The starting design is a nanobody that sits against its target, a helicase superfamily 3 single-stranded DNA/RNA virus domain-containing protein from Bacillota, using all three CDR loops and part of its framework. Every structure and every shift in binding described here comes from computation, not from experiment.

Target sequence: MVNLLIGPKGTGKTQIMIDLANKAVKDCNGNVVFIKKSHQDTFNLSFDIRVICMDDYAKVTGADAYLGFIYGMLSANHDIEAVFIDGLLKHSGISSDHMPAFIEELKNISKNDNVDFYVSLSAEKDSLAGVDMTDCTLLN

Starting nanobody: QLQLVESGGGLVQAGGSMRLSCAASGSFVGSVDGWHRQAPGKQRELVAAIEGDETREDDSVKGRFTISRDNTKNTVYLQMNSLKVEDTAVYYCARMELKIGGKNYWGQGTQVTVSS

Structure prediction before any mutation:
């Protein structure tokens, strides 16, 4: 399942993502990964969560590179059950034109690898109108 | 393999003080460090965390416990003052490495027992 949290900057999305991740790591049998832009404020996440800060991976930019990163992560650890991606538009280099195809591939990965994705996007919902919401859950 | 070794636990009277130490092997790497505790029959909970110059203490220990770090000794401390019986728990240190391929590590734990 791909779960989306969409809204303008400052609407509390990051705190909702942190709360969901901290709950997920207590409730699931597998591993939880939290992907964010920077290391700042990492201490709000459970120390049982694997945190990845994309500023450490400056060459991972654009949809294909980002998907390659996700494929590599999942192929290396089959116990990952949930992946949280906070502030995708802040750090991914994925344009709004490419976002629908990117979300479709996350749905495919979610089905094939049995991984739940939680993605927060600092955007107006109208700017993502091309996204097919089939097999997505809008959390807000 | 990074190893975290806690020390400084033991028996203390209520109102007393205790300092826990967590020695990490090797050289310091940028990290988030935290102290957690687990009382009998309870889930493990975060007590305090440090990231760079920023610290956070849980509301239950704010004003009584202070986390600090000495990067030259690769050691994290928890100063515990005004101890209460409800502070009795096994205390664990943990580290999140802030680097490419960084991992999360947990110590073995040290018992703190606060007697009335």
């Amino acid at each position: 399942m791909v779960n989306l949290l969409i809204g303008p900057k400052g609407t509390g999305k990051t705190q909702i993502m942190i709360d969901l991740a901290n709950k997920a790591v207590k409730d699931c049998n597998g591993n939880v990964v939290f992907i964010k832009k920077s290391h700042q404020d990492t201490f709000n996440l459970s120390f049982d969560i694997r945190v990845i800060c994309m500023d450490d991976y400056a060459k991972v930019t654009g949809a294909d590179a980002y998907l390659g990163f996700i494929y590599g992560m999942l192929s290396a650890n089959h116990d990952i059950e949930a992946v949280f991606i906070d502030g995708l538009l802040k750090h991914s280099g994925i344009s709004s034109d490419h976002m629908p195809a990117f979300i479709e591939e996350l749905k495919n990965i979610s089905k094939n690898d049995n991984v739940d994705f939680y993605v927060s996007l600092s955007a107006e919902k109208d700017s993502l109108a091309g996204v097919d919401m089939t097999d997505c859950t809008l959390l807000n | 393999q990074l190893q975290l070794v806690e020390s400084g636990g033991g028996l203390v009277q209520a109102g007393g003080s205790m300092r826990l130490s967590c020695a990490a092997s090797g050289s310091f790497v940028g990290s988030v460090d935290g102290w957690h505790r687990q009382a009998p029959g309870k889930q493990r909970e975060l007590v305090a965390a440090i990231e760079g110059d920023e610290t956070r203490e849980d509301d239950s220990v704010k004003g009584r416990f202070t986390i600090s770090r000495d990067n030259t000794k690769n050691t994290v401390y928890l100063q515990m003052n005004s101890l209460k019986v409800e502070d009795t728990a096994v205390y664990y240190c943990a580290r999140m490495e802030l680097k490419i391929g960084g991992k999360n590590y947990w110590g073995q734990g040290t018992q703190v027992t606060v007697s009335s």

Residues are numbered sequentially along each chain, not by an antibody scheme. The binder's Val32, His36, Leu46, Ala49, Ala94, Met96 and Trp106 gather around target Phe47, which lies in a loop. CDR2 covers the target's helical Phe43, CDR3 reaches its His39 and Tyr57, and framework Arg44 forms a salt bridge with target Asp48. Each design is compared with the incumbent, the best design so far.

Phenylalanine in place of Glu51, in CDR2, is expected to give a weaker binder. The glutamate hydrogen-bonds to the backbone of target Thr42 and Phe43, whereas the ring only rests against His39 and Phe43. The lost bonds may outweigh new CDR3 contacts with target Arg50 and Val51.

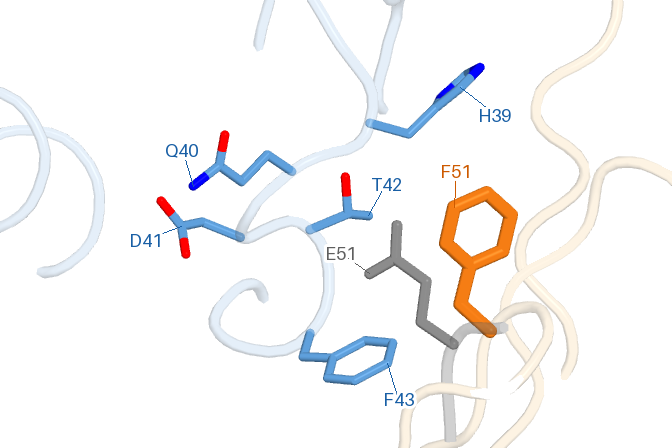
Phenylalanine (orange) in place of Glu51 (gray), with target residues including His39, Thr42 and Phe43 in blue. Here and below, any dashes link polar atoms that lie close in one sampled model; the text follows the consensus of the predictions, so the two can differ.

With glutamate in place of Val32, in CDR1, the design is expected to be a much weaker binder. Valine lies against target Thr42, Phe43 and Phe47, a largely nonpolar patch where a charge is probably costly to bury. The edited nanobody cannot be placed reliably on the target.

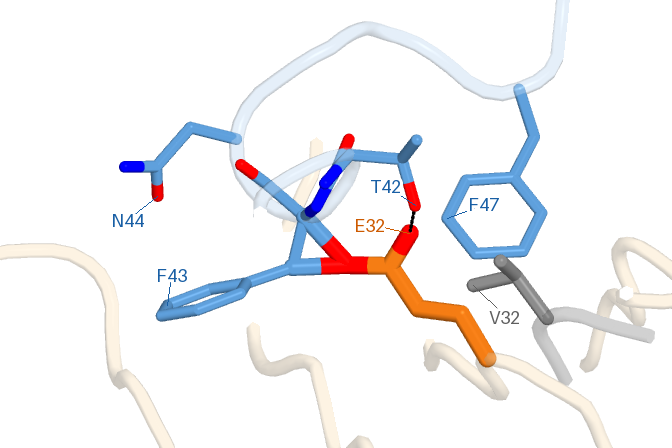
Glutamate in place of Val32, with target Thr42, Phe43 and Phe47.

Valine in place of Gly34, also in CDR1, is expected to make a far weaker binder. Glycine only grazes target Phe47, but its lack of a side chain may leave room for the ring. No dependable model of the valine complex emerges to confirm this.

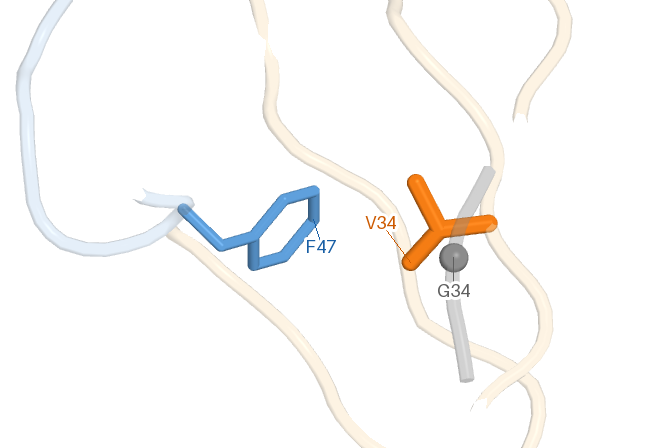
Valine in place of Gly34, with target Phe47.

Aspartate in place of Asn104, in CDR3, gives what is expected to be a much weaker binder, with an uncertain position on the target. Asparagine hydrogen-bonds to the backbone of target Phe47 and Ile49. Aspartate has nearly the same shape but no amide to donate such bonds, and its charge could also repel target Asp48.

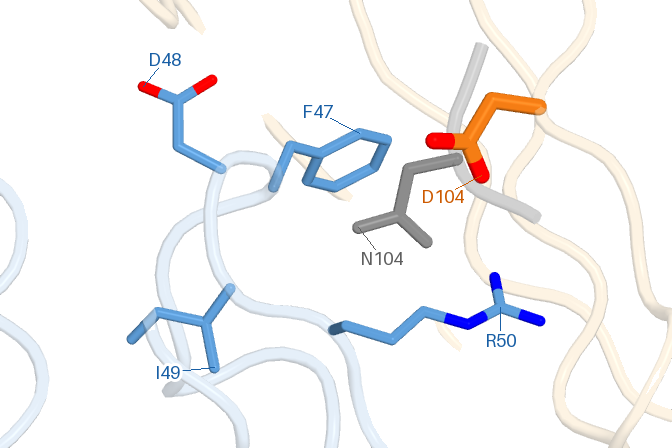
Aspartate in place of Asn104, with target Phe47, Asp48 and Ile49.

A design with glutamate in place of Gly34 is expected to be a far weaker binder, so the starting design remains the incumbent. Again there is no trustworthy model of the complex. That both a nonpolar and a charged side chain fare badly suggests a shortage of space beside target Phe47.

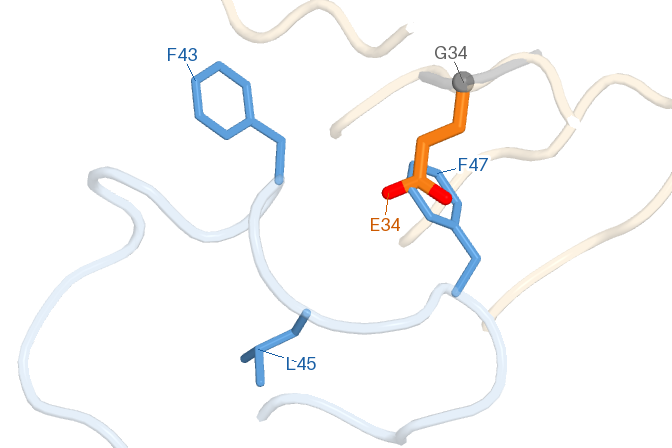
Glutamate in place of Gly34, overlaid on the unedited complex, with target Phe43, Leu45 and Phe47.

Leucine in place of Gly101, in CDR3, is expected to yield a stronger binder, and this design becomes the incumbent. The glycine's backbone hydrogen bond to target Tyr57 goes, and leucine merely brushes Ala76 and Asn77, which explains little. The benefit may lie elsewhere: binder Glu51 trades its bonds to the target backbone for one to His39, binder Met96 reaches target Val51, and binder Glu54 no longer sits near the like charge of target Asp41.

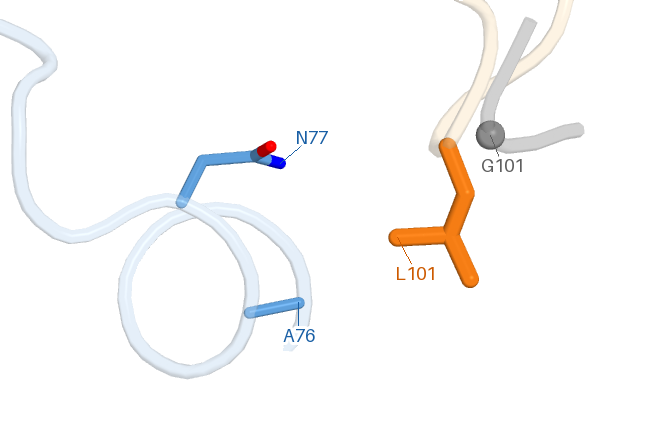
Leucine in place of Gly101, with the two binders overlaid beside target Ala76 and Asn77.

With arginine in place of Met96, in CDR3, a weaker binder is expected. Arginine keeps methionine's contacts with target Phe47 and Val51 and adds hydrogen bonds to the backbone of Thr42, Ser46 and Ile49. These may not repay the cost of burying a charge. Binder Arg44 regains its salt bridge, but binder Leu98 loses touch with target Val51.

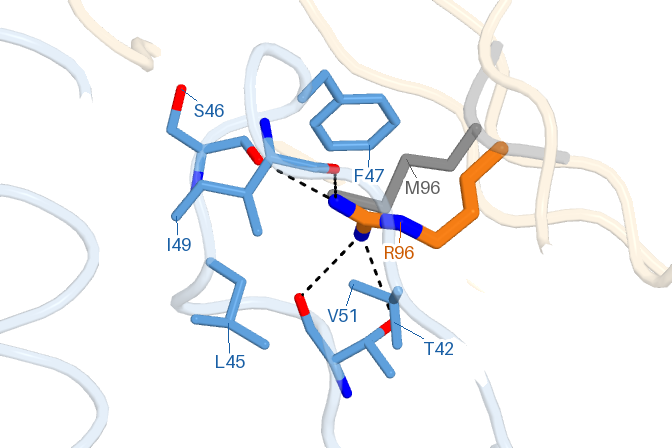
Arginine in place of Met96, with target Thr42, Ser46, Phe47, Ile49 and Val51.

Phenylalanine in place of Leu98, further along CDR3, is expected to produce a weaker binder. Leucine leans on target Val51, and the ring touches His39, Thr42 and Cys53 as well. Binder Glu51 stops packing against His39, however, so the larger side chain may be crowding a useful neighbor.

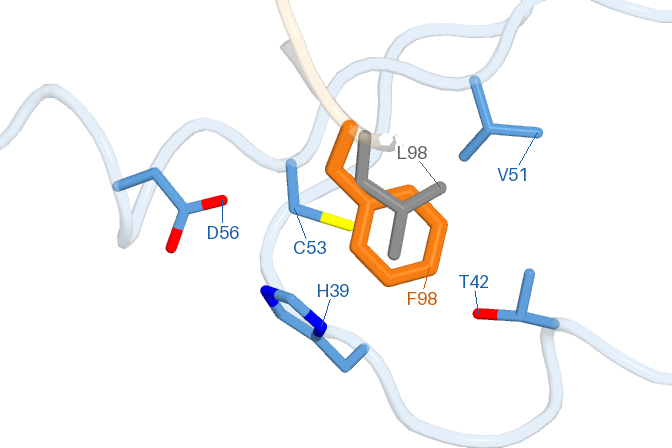
Phenylalanine in place of Leu98, with target His39, Thr42, Val51 and Cys53.

Phenylalanine in place of Glu51, now alongside Leu101, is again expected to give a weaker binder. Either side chain contacts target His39 and Phe43, but only glutamate hydrogen-bonds to His39. New bonds from the CDR3 backbone to target Arg50 apparently do not compensate, which points to a need for polarity at position 51.

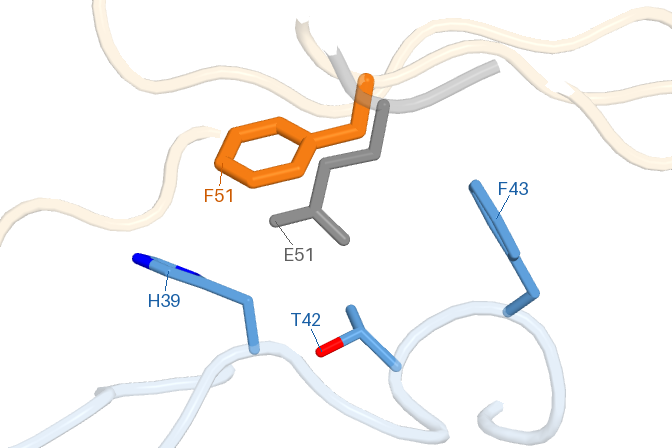
Phenylalanine in place of Glu51, with target His39, Thr42 and Phe43.

The design with glycine in place of Lys99, in CDR3, is expected to be a stronger binder, and the edit joins Leu101 in the incumbent. Lysine makes only glancing contact with target Val51, Ile52 and Tyr57. Glycine forms a backbone-to-backbone hydrogen bond with Val51, plausibly because its flexibility lets the loop settle against that strand. Binder Asn104 also comes to rest on target Asp48.

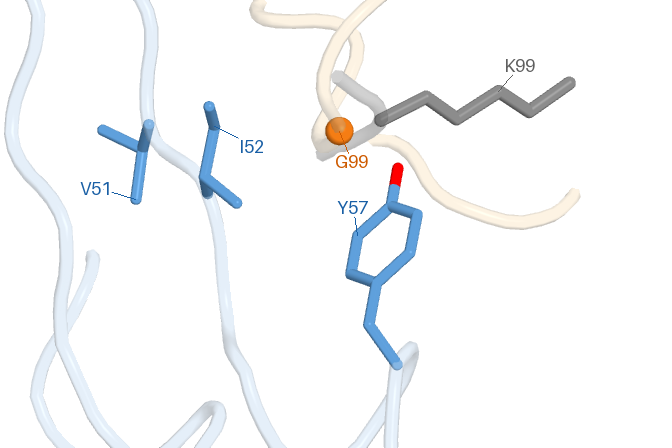
Glycine in place of Lys99, with target Val51, Ile52 and Tyr57.

On this incumbent, glutamate in place of Val32 is expected to make a weaker binder, though the drop is smaller than before. Glutamate keeps valine's contacts with target Thr42, Phe43 and Phe47 and adds a hydrogen bond to Thr42. Stripping water from a carboxylate beside two aromatic rings probably costs more than that bond returns.

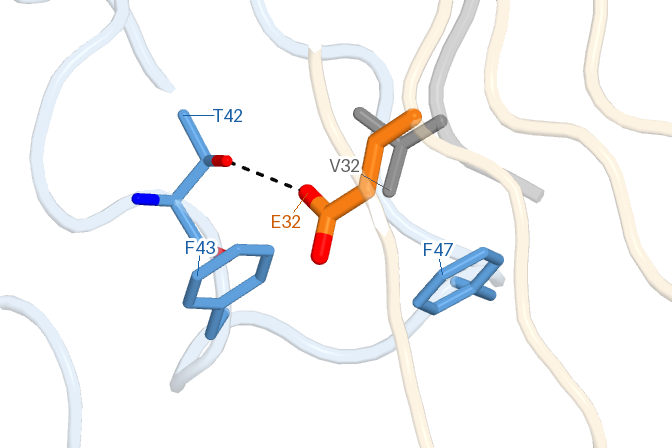
Glutamate in place of Val32, with target Thr42, Phe43 and Phe47.

Leucine in place of Met96 is also expected to give a weaker binder. Both residues touch target Phe47 and Val51, but the branched leucine may unsettle its surroundings. Binder Glu51 shifts its hydrogen bonding from target His39 to Thr42, and target Asp48 loses its contact with binder Asn104 and its hydrogen bond to binder Trp106.

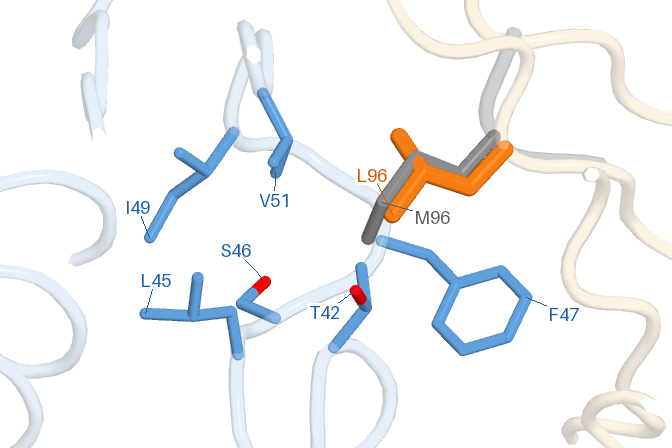
Leucine in place of Met96, with target Thr42, Phe47 and Val51.

With tyrosine in place of Ala94, at the base of CDR3, the nanobody is expected to be a far weaker binder. Alanine's methyl group meets target Phe47 directly, and a phenol ring probably cannot fit there. The edited complex is too uncertain for its contacts to be read.

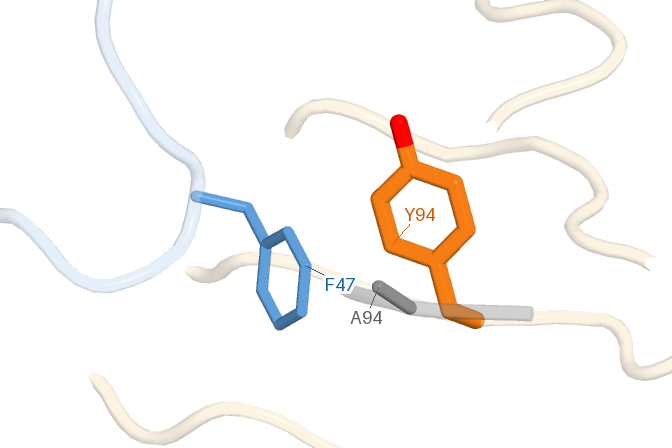
Tyrosine in place of Ala94, with target Phe47.

Histidine in place of Arg56, in CDR2, is expected to make a stronger binder and is carried forward with Gly99 and Leu101. Histidine stays against target Phe43 but gives up arginine's hydrogen bond to Asn44. Binder Leu46 gains contact with target Phe47, while binder Val32 and Glu51 lose theirs with Phe43. A compact ring may suit this aromatic surface, though the contacts do not clearly explain the gain.

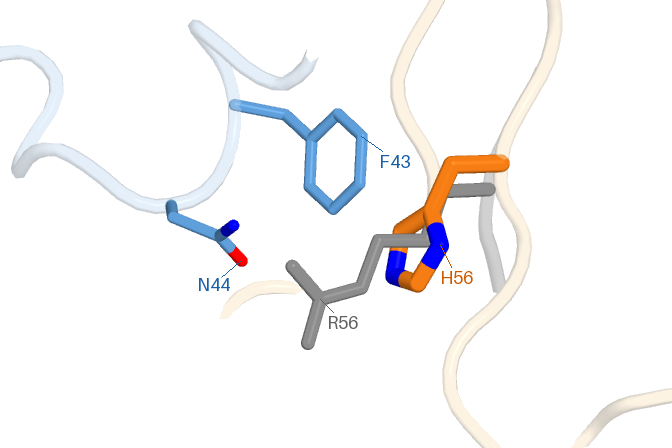
Histidine in place of Arg56, with target Phe43 and Asn44.

Arginine in place of Met96, with His56 present, is once more expected to yield a weaker binder. Methionine lies against target Thr42, Phe47 and Val51. Arginine bonds to the backbone of Thr42, Leu45 and Ser46, but neither it nor binder Leu46 now rests on Phe47. As before, extra hydrogen bonds seem a poor exchange for an uncharged, nonpolar fit.

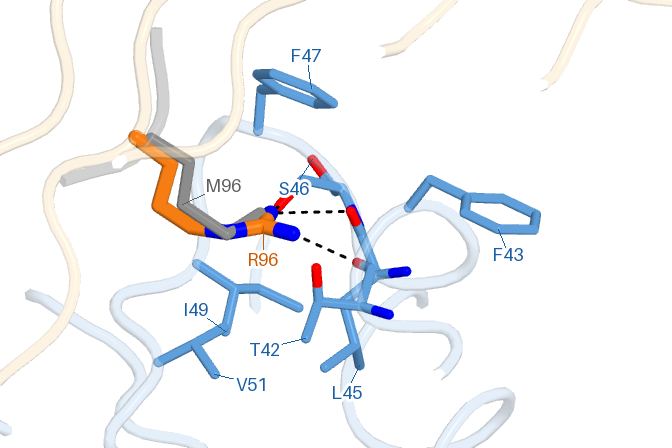
Arginine in place of Met96, with target Thr42, Leu45, Ser46, Phe47 and Val51.

Lysine in place of Leu98 is expected to give a much weaker binder. It keeps leucine's contacts with target His39 and Val51 and hydrogen-bonds to the side chain and backbone of His39. Binder Glu51 loses its own bond to His39, and binder Leu46 parts from target Phe43 and Phe47, suggesting that the new charge disturbs the wider interface.

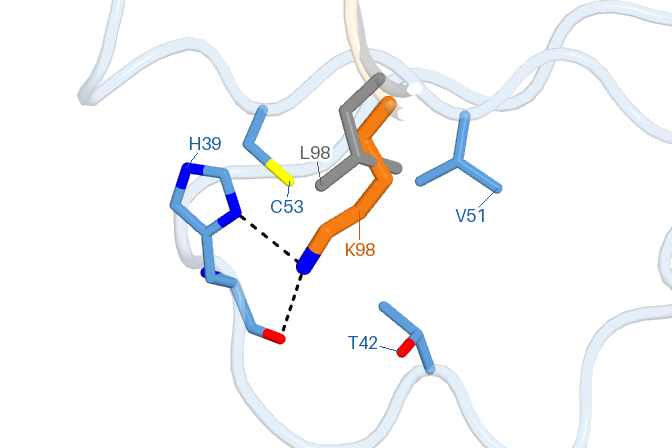
Lysine in place of Leu98, with target His39 and Val51.

The best design overall has histidine in place of Arg56, glycine in place of Lys99 and leucine in place of Gly101. It is expected to be a much stronger binder than the starting design, and its interface is modelled with confidence.

Its sequence: QLQLVESGGGLVQAGGSMRLSCAASGSFVGSVDGWHRQAPGKQRELVAAIEGDETHEDDSVKGRFTISRDNTKNTVYLQMNSLKVEDTAVYYCARMELGILGKNYWGQGTQVTVSS

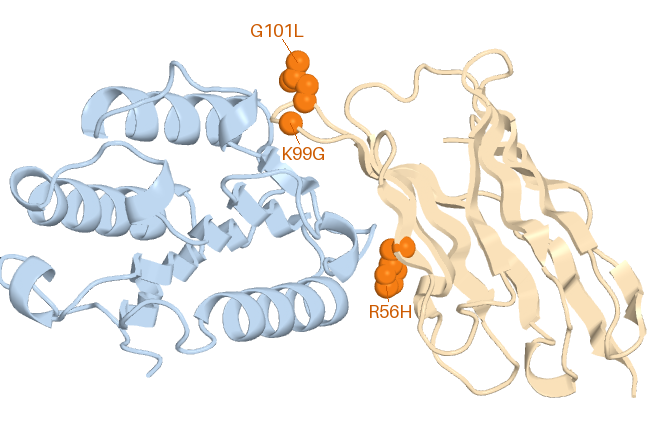
The whole complex, with the target pale blue, the binder pale orange and the edited side chains as orange spheres.

The predictions favor a close, largely nonpolar pocket for target Phe47, lined by binder Val32, His36, Leu46, Ala94, Met96 and Trp106. Binder positions 34 and 94 do best small, and methionine suits position 96 better than leucine or arginine. Next to the pocket, the preference is for histidine at 56 against target Phe43 and leucine at 98 against target His39 and Val51.

The favored polar links run from binder Glu51 to target His39, from the amide of binder Asn104 to the backbone of target Phe47 and Ile49, and from a flexible binder Gly99 to the backbone of target Val51. Leucine is preferred to glycine at 101, perhaps indirectly. The predictions argue against glutamate at 32, aspartate at 104, positive charge at 96 or 98, and phenylalanine at 51 or 98, even where such edits add contacts.